An antibody Fv against a bacterial Rieske domain-containing protein

We start with an antibody Fv, a heavy and a light variable domain, modelled against the loops and short stretches of strand on one face of a bacterial Rieske domain-containing protein. Every structure and binding effect we discuss is computed, and nothing has been measured.

The target sequence: MAGFVPVLTTPELGPGEMREVHAHGRDLLLVNVGQTYYALDARCPDDGTNLAREGRLTGTVLLCPRDDSAFEVRTGERLAPAGRPPLGRYAIRVEENTIAVGPRLS

The starting design: VH: QVQLQQSGADLVRPGASVKLSCTASGFTGKYLYLHWVKQRPEQGLEWIGRIEVGSGETKYAPKFQDKATLTADTSSNTAYLQLSSLTSEDTAVYYCGRLGVRSSWGQGTTLTVSS VL: DIVMTQSQKLMSTSVGDRVSITCKASQIIGIYLAWYQQKPGQSPKPLIYLAYIRETGVPDRFTGSGSGTDFTLTINNVQSDDLADYFCLQSYSDPWTFGAGTKLELK

The two are predicted to dock like this:
């Protein structure tokens, strides 16, 4: 798995759950939405808020409790406020119940 | 959470200008956007524009570009709506608000333009 | 400008009913849609943002659904306190635009 770092097993991250992991020298957020895993930057690009610890996930929307920042976890898109940076998004592979994080996609 | 306090009701004559204020308290985020909305009796809500308090960056609805001027005072977290060349069509309740995500609305300011 | 259409201007209902209020956008707006409640003489009260996320303190009998162009606010187990106007707002594109509102009244 070139460029993929194992970070969790699938039993460690159930549906609707989030967890902070460390990969590629970065703090990343893993999210299980339905049966699909996503990896994002764990820190809000505005103020460095740790969304893995302080964020709240509703459906596919990750909310910052401190302000009106909101992100789409499947794409990293910033939903609010308009015109502010998105979260970085990273490749995911799952092999034999091992979740691994790959290179940045966007 | 975030509370918005607007200036009091005003009665003005046609042709004058007026400056309405909106002060935010309890905001802890990095970027504070304050929107202004006009509501006339039995009419819908009309978005006037928004300002980012820290930078002064503004956006206006085209309908209001020649009527409204948005400014802000960063030190007091206060936004201002100035309305120029007032006519009876400007008689309305004016709201300031954080809109969209986790909205907060001010109490509204009634403006009456009468000769 | 994106036109937000609330085709139901007035709806009559009874306590305990389920009511659905609709809002249609003139173009695709994703989930950039909020719902507000307004009672006579009061400021709007936030209910829903990003199409389906309840504002803090809003009872779970209020639910939002939809994406793209067609959106619904559903009120389950209507209470007498729900007598109000309901507005949608799109925040996808400037200028931001409101629906004309739906008045909910109790029989």
């Amino acid at each position: 798995m070139a460029g993929f770092v194992p970070v969790l097993t699938t039993p460690e991250l159930g549906p609707g759950e989030m967890r902070e992991v460390h990969a590629h020298g970065r703090d990343l957020l893993l999210v299980n939405v339905g049966q699909t895993y996503y990896a994002l930057d764990a820190r809000c690009p505005d103020d460095g808020t740790n969304l893995a610890r302080e964020g709240r996930l509703t459906g596919t929307v990750l909310l910052c409790p401190r302000d009106d920042s909101a992100f789409e976890v499947r794409t990293g898109e910033r939903l609010a406020p308009a015109g502010r940076p998105p979260l970085g998004r990273y490749a995911i592979r799952v092999e034999e119940n091992t979740i691994a994080v790959g290179p940045r996609l966007s | 959470q975030v509370q918005l306090q607007q200036s009091g009701a005003d009665l003005v004559r046609p042709g004058a200008s007026v400056k309405l204020s909106c002060t935010a308290s309890g905001f802890t985020g990095k970027y504070l956007y304050l929107h202004w909305v006009k509501q006339r009796p039995e009419q819908g809500l009309e978005w006037i524009g928004r300002i980012e308090v820290g930078s002064g960056e503004t956006k206006y609805a085209p309908k209001f570009q020649d009527k409204a001027t948005l400014t802000a005072d960063t030190s007091s977290n206060t936004a201002y709506l100035q309305l120029s060349s007032l006519t009876s069509e400007d008689t309305a309740v004016y709201y300031c608000g954080r809109l969209g995500v986790r909205s907060s609305w001010g109490q509204g300011t009634t403006l009456t333009v009468s000769s | 400008d994106i036109v937000m259409t609330q085709s139901q201007k007035l709806m009559s209902t009874s306590v305990g009913d389920r009511v659905s209020i609709t809002c249609k956008a003139s173009q695709i707006i994703g989930i950039y849609l909020a719902w507000y409640q307004q009672k006579p003489g009061q400021s709007p009260k936030p209910l829903i943002y990003l199409a389906y996320i309840r504002e803090t303190g809003v009872p779970d009998r209020f639910t939002g659904s939809g994406s793209g162009t067609d959106f619904t606010l559903t009120i389950n187990n209507v209470q007498s306190d729900d007598l109000a106007d309901y507005f949608c707002l799109q925040s996808y594109s400037d200028p931001w635009t409101f629906g004309a509102g739906t008045k909910l009244e109790l029989k």

Residues are numbered sequentially along each chain, not by an antibody scheme. Binder residues are called heavy or light, and all others belong to the target.

The heavy chain covers a set of charged loops. In CDR-H1, heavy T28 and heavy K30 hydrogen-bond to the target backbone at R66 and D46, respectively. Heavy Y31 lies against target D46 and R84, while heavy Y33 rests on target P81 and hydrogen-bonds to R84. In CDR-H3, heavy V101 sits against target D68 and A80, and heavy R102 bonds to the backbone of target C64 and D67.

The light chain takes the more hydrophobic side. Light Y49, light L50 and light I53 together cover target T58, V61, L63 and L79. Light Y52 hydrogen-bonds to the backbone of target T58 and T60, and light Y32 leans on target L79 while bonding to E77. This design is our first lead, and each variant is built from and compared with the current lead.

1. Heavy R102A + light Y49R is predicted to impair binding severely. The variant has no reliable placement on the target, so we can reason only from the old contacts. Alanine cannot make the arginine's hydrogen bonds to target C64 and D67, and the light change puts a charge where a ring lay against hydrophobic target L63. Either could be responsible, and we keep the starting design.

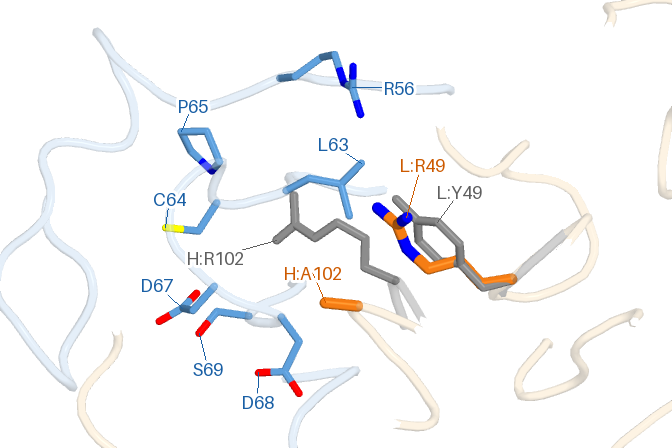
Heavy R102A + light Y49R laid onto the earlier pose near target R56, L63, C64 and D67, with old side chains gray, new ones orange and target residues blue. These views use one predicted model apiece and draw its polar contacts as dashes; a bond that most other predictions lack is treated as absent in the text.

2. With heavy S55D + heavy R102K, predicted binding is improved. The lysine keeps the backbone hydrogen bonds to target C64 and D67, adds contact with D68, and no longer shows the arginine's close approach to positively charged target R56. Heavy D55 just grazes target R84, where serine had no lasting contact, and heavy Y31 now reaches target P81. Relief of charge repulsion is a plausible explanation, although we cannot separate the two changes. Both go forward in the current lead.

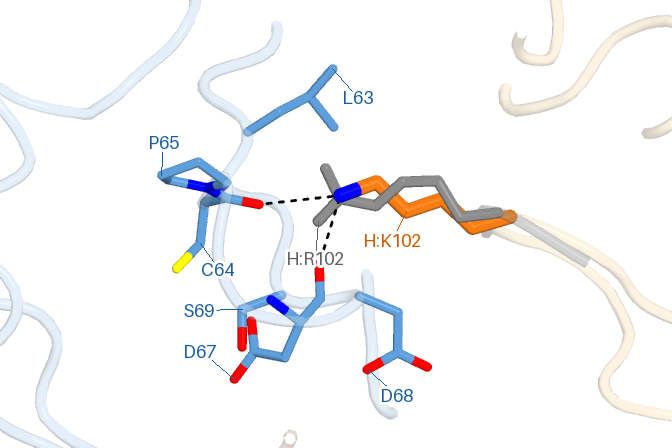
Heavy R102K beside target C64, D67 and D68.

3. Heavy Y33E + heavy E52R is expected to reduce affinity greatly. The tyrosine's contact with target P81 and its hydrogen bond to R84 disappear, as does the faint contact of heavy E52 with that arginine. Neither new side chain engages the target consistently. Heavy Y31 gains a bond to target R84 but leaves P81, so uncovering the proline may be part of the cost.

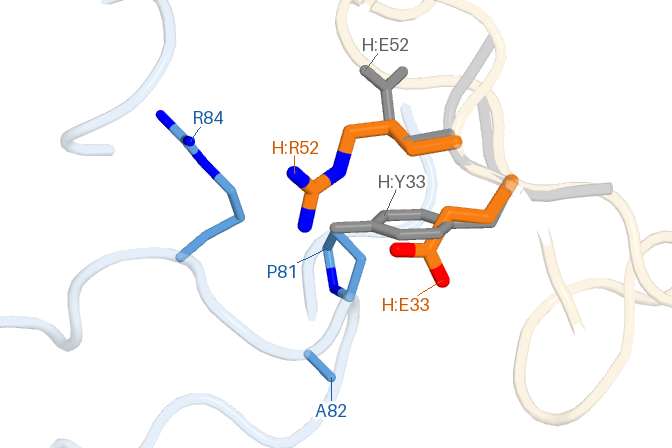
Heavy Y33E + heavy E52R with target P81, A82 and R84.

4. The modelled interface deteriorates sharply with heavy V101I + light Y52T, and no dependable pose emerges. Isoleucine adds bulk where valine fits against target D68 and A80. Threonine keeps a hydroxyl, but is probably too short to reach the backbone of target T58 and T60 as tyrosine does. Crowding, lost reach or both could be at work.

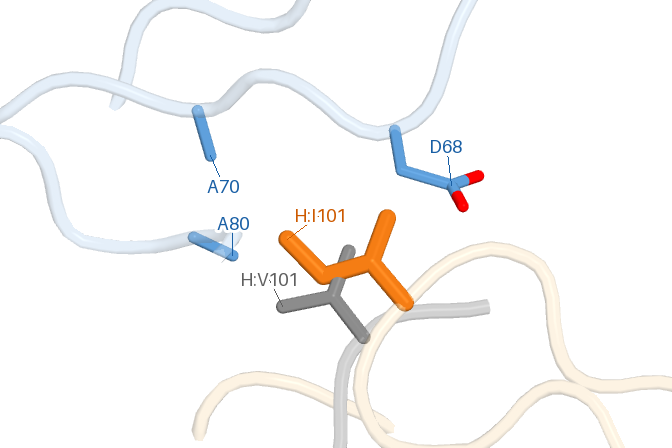
Heavy V101I next to target D68, A70 and A80.

5. For light Y32L + light I53F, predicted binding is reduced. Leucine still meets target L79 but gives up the hydrogen bond to E77. Phenylalanine covers the same target T58, V61 and L63 as isoleucine, so its size brings no new partner. Elsewhere, heavy T28 loses its bond to target R66, heavy Y31 leaves target P81, and light L50 leaves target L79, suggesting that the Fv settles differently.

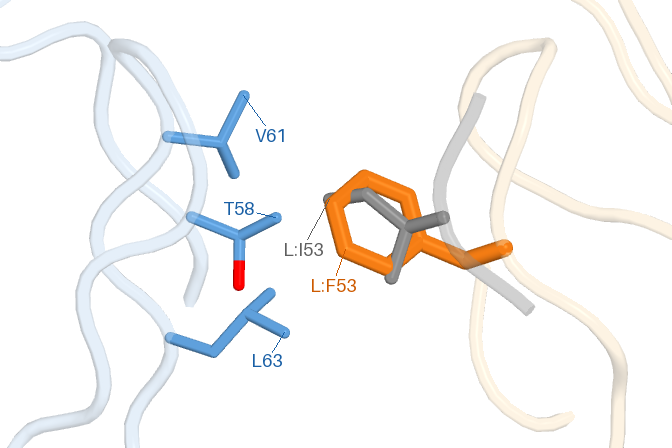
Light I53F against target T58, V61 and L63.

6. Heavy Y33H + light Y49H is predicted to impair binding heavily. The complex is too uncertain for us to read new contacts. Histidine is smaller and more polar than tyrosine, and may fail to span target P81 and R84 as heavy Y33 does. Light Y49 only brushes target L63 in the current lead, but that does not show its replacement is harmless.

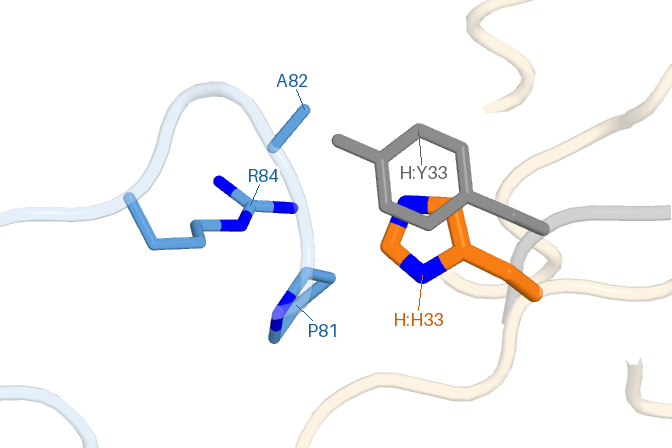
Heavy Y33H near target P81, A82 and R84.

7. Heavy E52Y + light L50I leaves predicted binding much reduced, with no well-defined pose. In the current lead, heavy E52 skims target R84 and light L50 rests on target L79. One change removes a negative charge near an arginine, and the other moves a side-chain branch closer to the backbone. These modest contacts do not readily explain so large a loss.

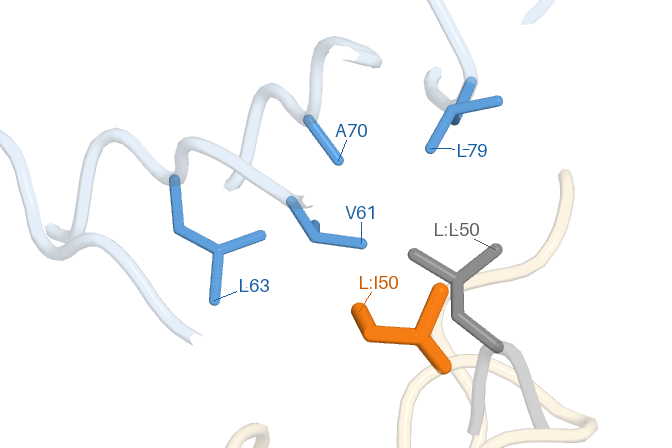
Light L50I among target V61, L63, A70 and L79.

8. Light Y52L is expected to reduce affinity. Here we can assign the effect to a single position. Tyrosine lies along target T58 and G59 and hydrogen-bonds to the backbone of T58 and T60, whereas leucine manages only a glancing contact with T58. This target loop seems to suit a long, flat side chain with a polar tip better than a purely hydrophobic one.

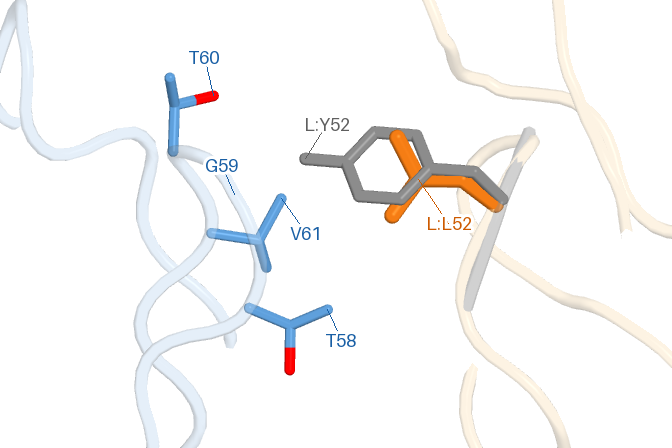
Light Y52L beside target T58, G59 and T60.

9. With heavy Y31N + heavy V101L, the modelled interface deteriorates badly, and the Fv cannot be placed with confidence. Asparagine offers much less surface than the ring that lay against target D46, P81 and R84. Leucine, like isoleucine earlier, enlarges the residue facing target D68 and A80. That may be a tight spot, but both enlargements come with the loss of a tyrosine elsewhere.

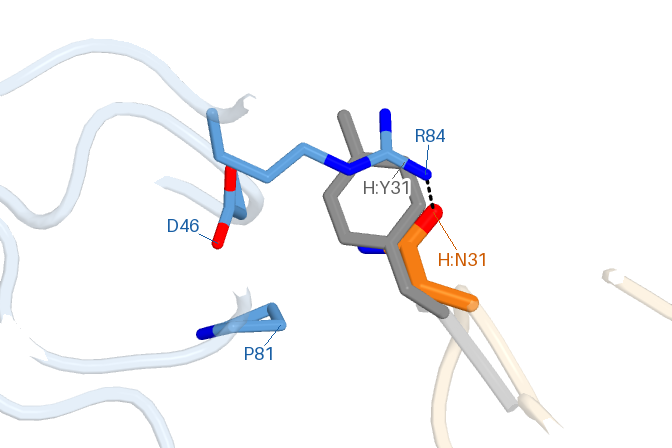
Heavy Y31N with target D46, P81 and R84.

10. A large drop in affinity is expected from heavy G29P + heavy Y33L. We again have no trustworthy pose. Heavy G29 sits at the fringe of target R66 and D67, and proline would restrict the backbone of a loop that carries several contacts. Leucine, meanwhile, cannot reproduce the tyrosine's hydrogen bond to target R84.

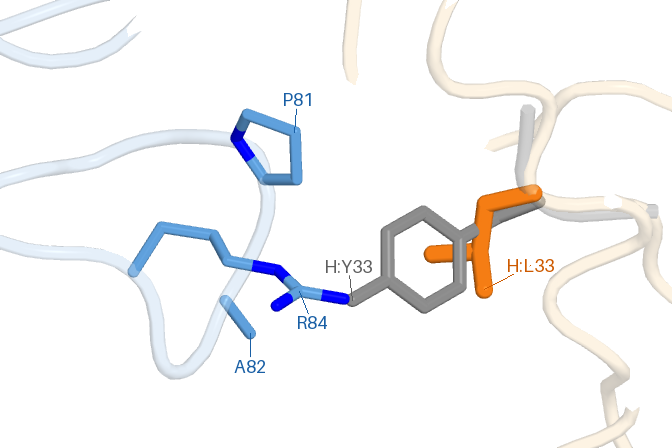
Heavy Y33L laid onto the earlier pose, near target P81, A82 and R84.

11. Light Y49V is predicted to impair binding. The framework tyrosine's marginal contact with target L63 vanishes, and the effects spread. Light Y32 loses its bond to target E77, and light L50 comes away from target L79. Heavy G29 replaces heavy T28 in bonding to the backbone of target R66, while heavy F27 and heavy K30 pick up target D67 and D47, respectively. We might infer that this ring helps set how the whole Fv sits.

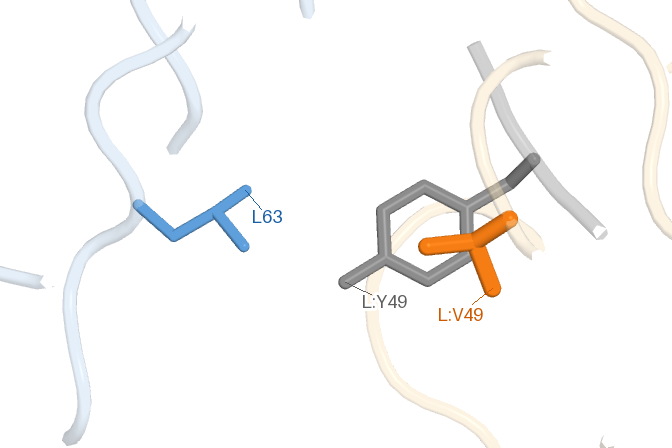
Light Y49V next to target L63.

12. Predicted binding is greatly reduced by light Y49E + light I53F, which yields no settled arrangement of the complex. Both positions face target L63, and light I53 also covers target T58 and V61. Burying a carboxylate by this hydrophobic patch would probably be costly, and the larger ring may add crowding.

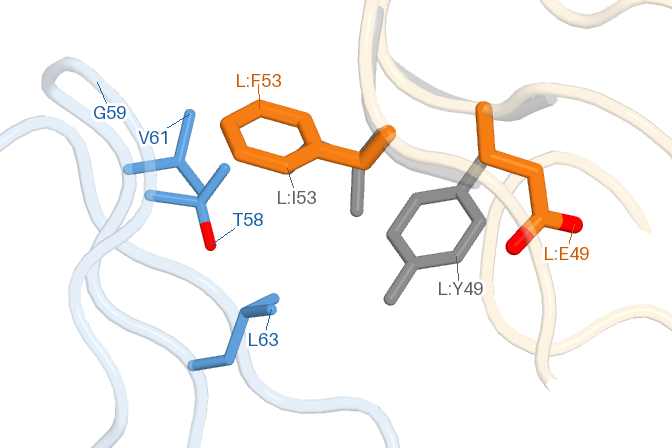
Light Y49E + light I53F laid onto the earlier pose, by target T58, V61 and L63.

13. Light Y32R is expected to enhance affinity. The hydrogen bond to target E77 becomes a salt bridge, a new hydrogen bond reaches the backbone of target R78, and contact with L79 remains. Arginine appears to suit both features of this site, with a hydrocarbon stem for the leucine and a charged tip for the glutamate. Heavy Y31 loses contact with target P81, and heavy K102 with target D68, but the gains seem to outweigh this. The change joins the current lead.

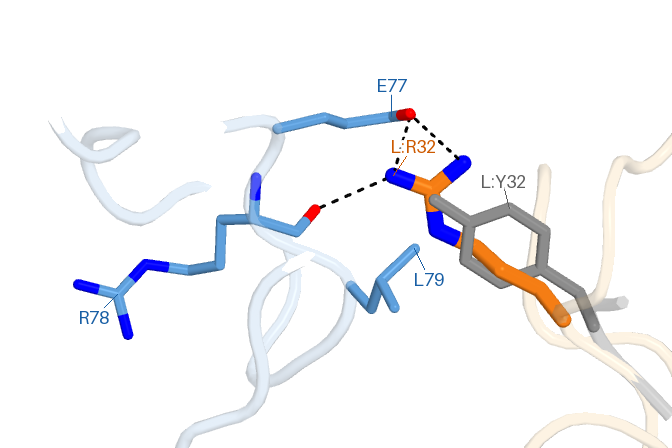
Light Y32R with target E77, R78 and L79.

14. The modelled interface deteriorates steeply with heavy Y33N + light I53L. Asparagine scarcely reaches target P81 and makes no bond to R84. Leucine retains target T58 and V61 but misses L63, a reminder that isomers can fill space differently. Each chain loses contact, so we cannot apportion the damage.

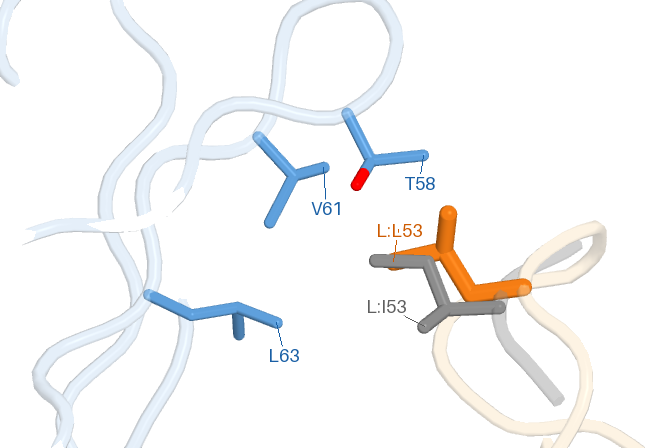
Light I53L against target T58, V61 and L63.

15. Light R32I is predicted to impair binding strongly. Isoleucine keeps the contact with target L79, but the salt bridge to E77 and the backbone bond to R78 are gone. Because this change stands alone, it is good evidence that hydrophobic contact is only part of what the site rewards.

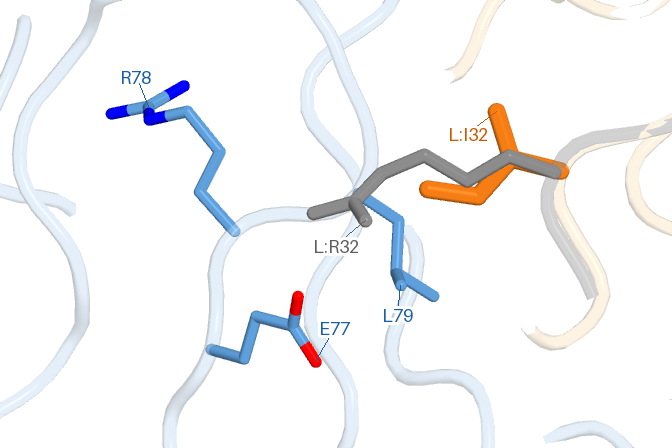
Light R32I with target E77, R78 and L79.

The best design overall is variant 13, carrying heavy S55D + heavy R102K + light Y32R. Its predicted binding is greatly improved over the start, and its interface is modelled with confidence.

The final design: VH: QVQLQQSGADLVRPGASVKLSCTASGFTGKYLYLHWVKQRPEQGLEWIGRIEVGDGETKYAPKFQDKATLTADTSSNTAYLQLSSLTSEDTAVYYCGRLGVKSSWGQGTTLTVSS VL: DIVMTQSQKLMSTSVGDRVSITCKASQIIGIRLAWYQQKPGQSPKPLIYLAYIRETGVPDRFTGSGSGTDFTLTINNVQSDDLADYFCLQSYSDPWTFGAGTKLELK

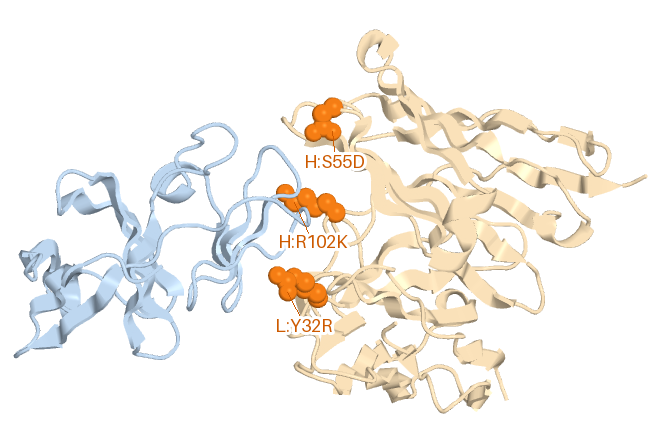
The whole final complex, with the target pale blue, the binder pale orange and the side chains that differ from the start as orange spheres.

So what does this target want from a binder? The predictions favor arginine at light 32, pairing with target E77 while lying on L79, and tyrosine at light 52, reaching the backbone of target T58 and T60. They also favor tyrosine at light 49, beside target L63. Single changes support all three choices. Around these, light I31, light L50 and light I53 supply aliphatic cover for the patch formed by target V61, L63 and L79.

On the heavy chain, our evidence comes from paired changes and is less specific. The predictions favor lysine at heavy 102, bonding to the backbone of target C64 and D67, together with aspartate at heavy 55. They support keeping heavy Y31 and heavy Y33 across target D46, P81 and R84, and a compact valine at heavy 101 against target D68 and A80. They argue against shrinking the interface tyrosines, placing charge at light 49, adding bulk at heavy 101 or light 53, and using a purely hydrophobic side chain where the target also offers a polar partner.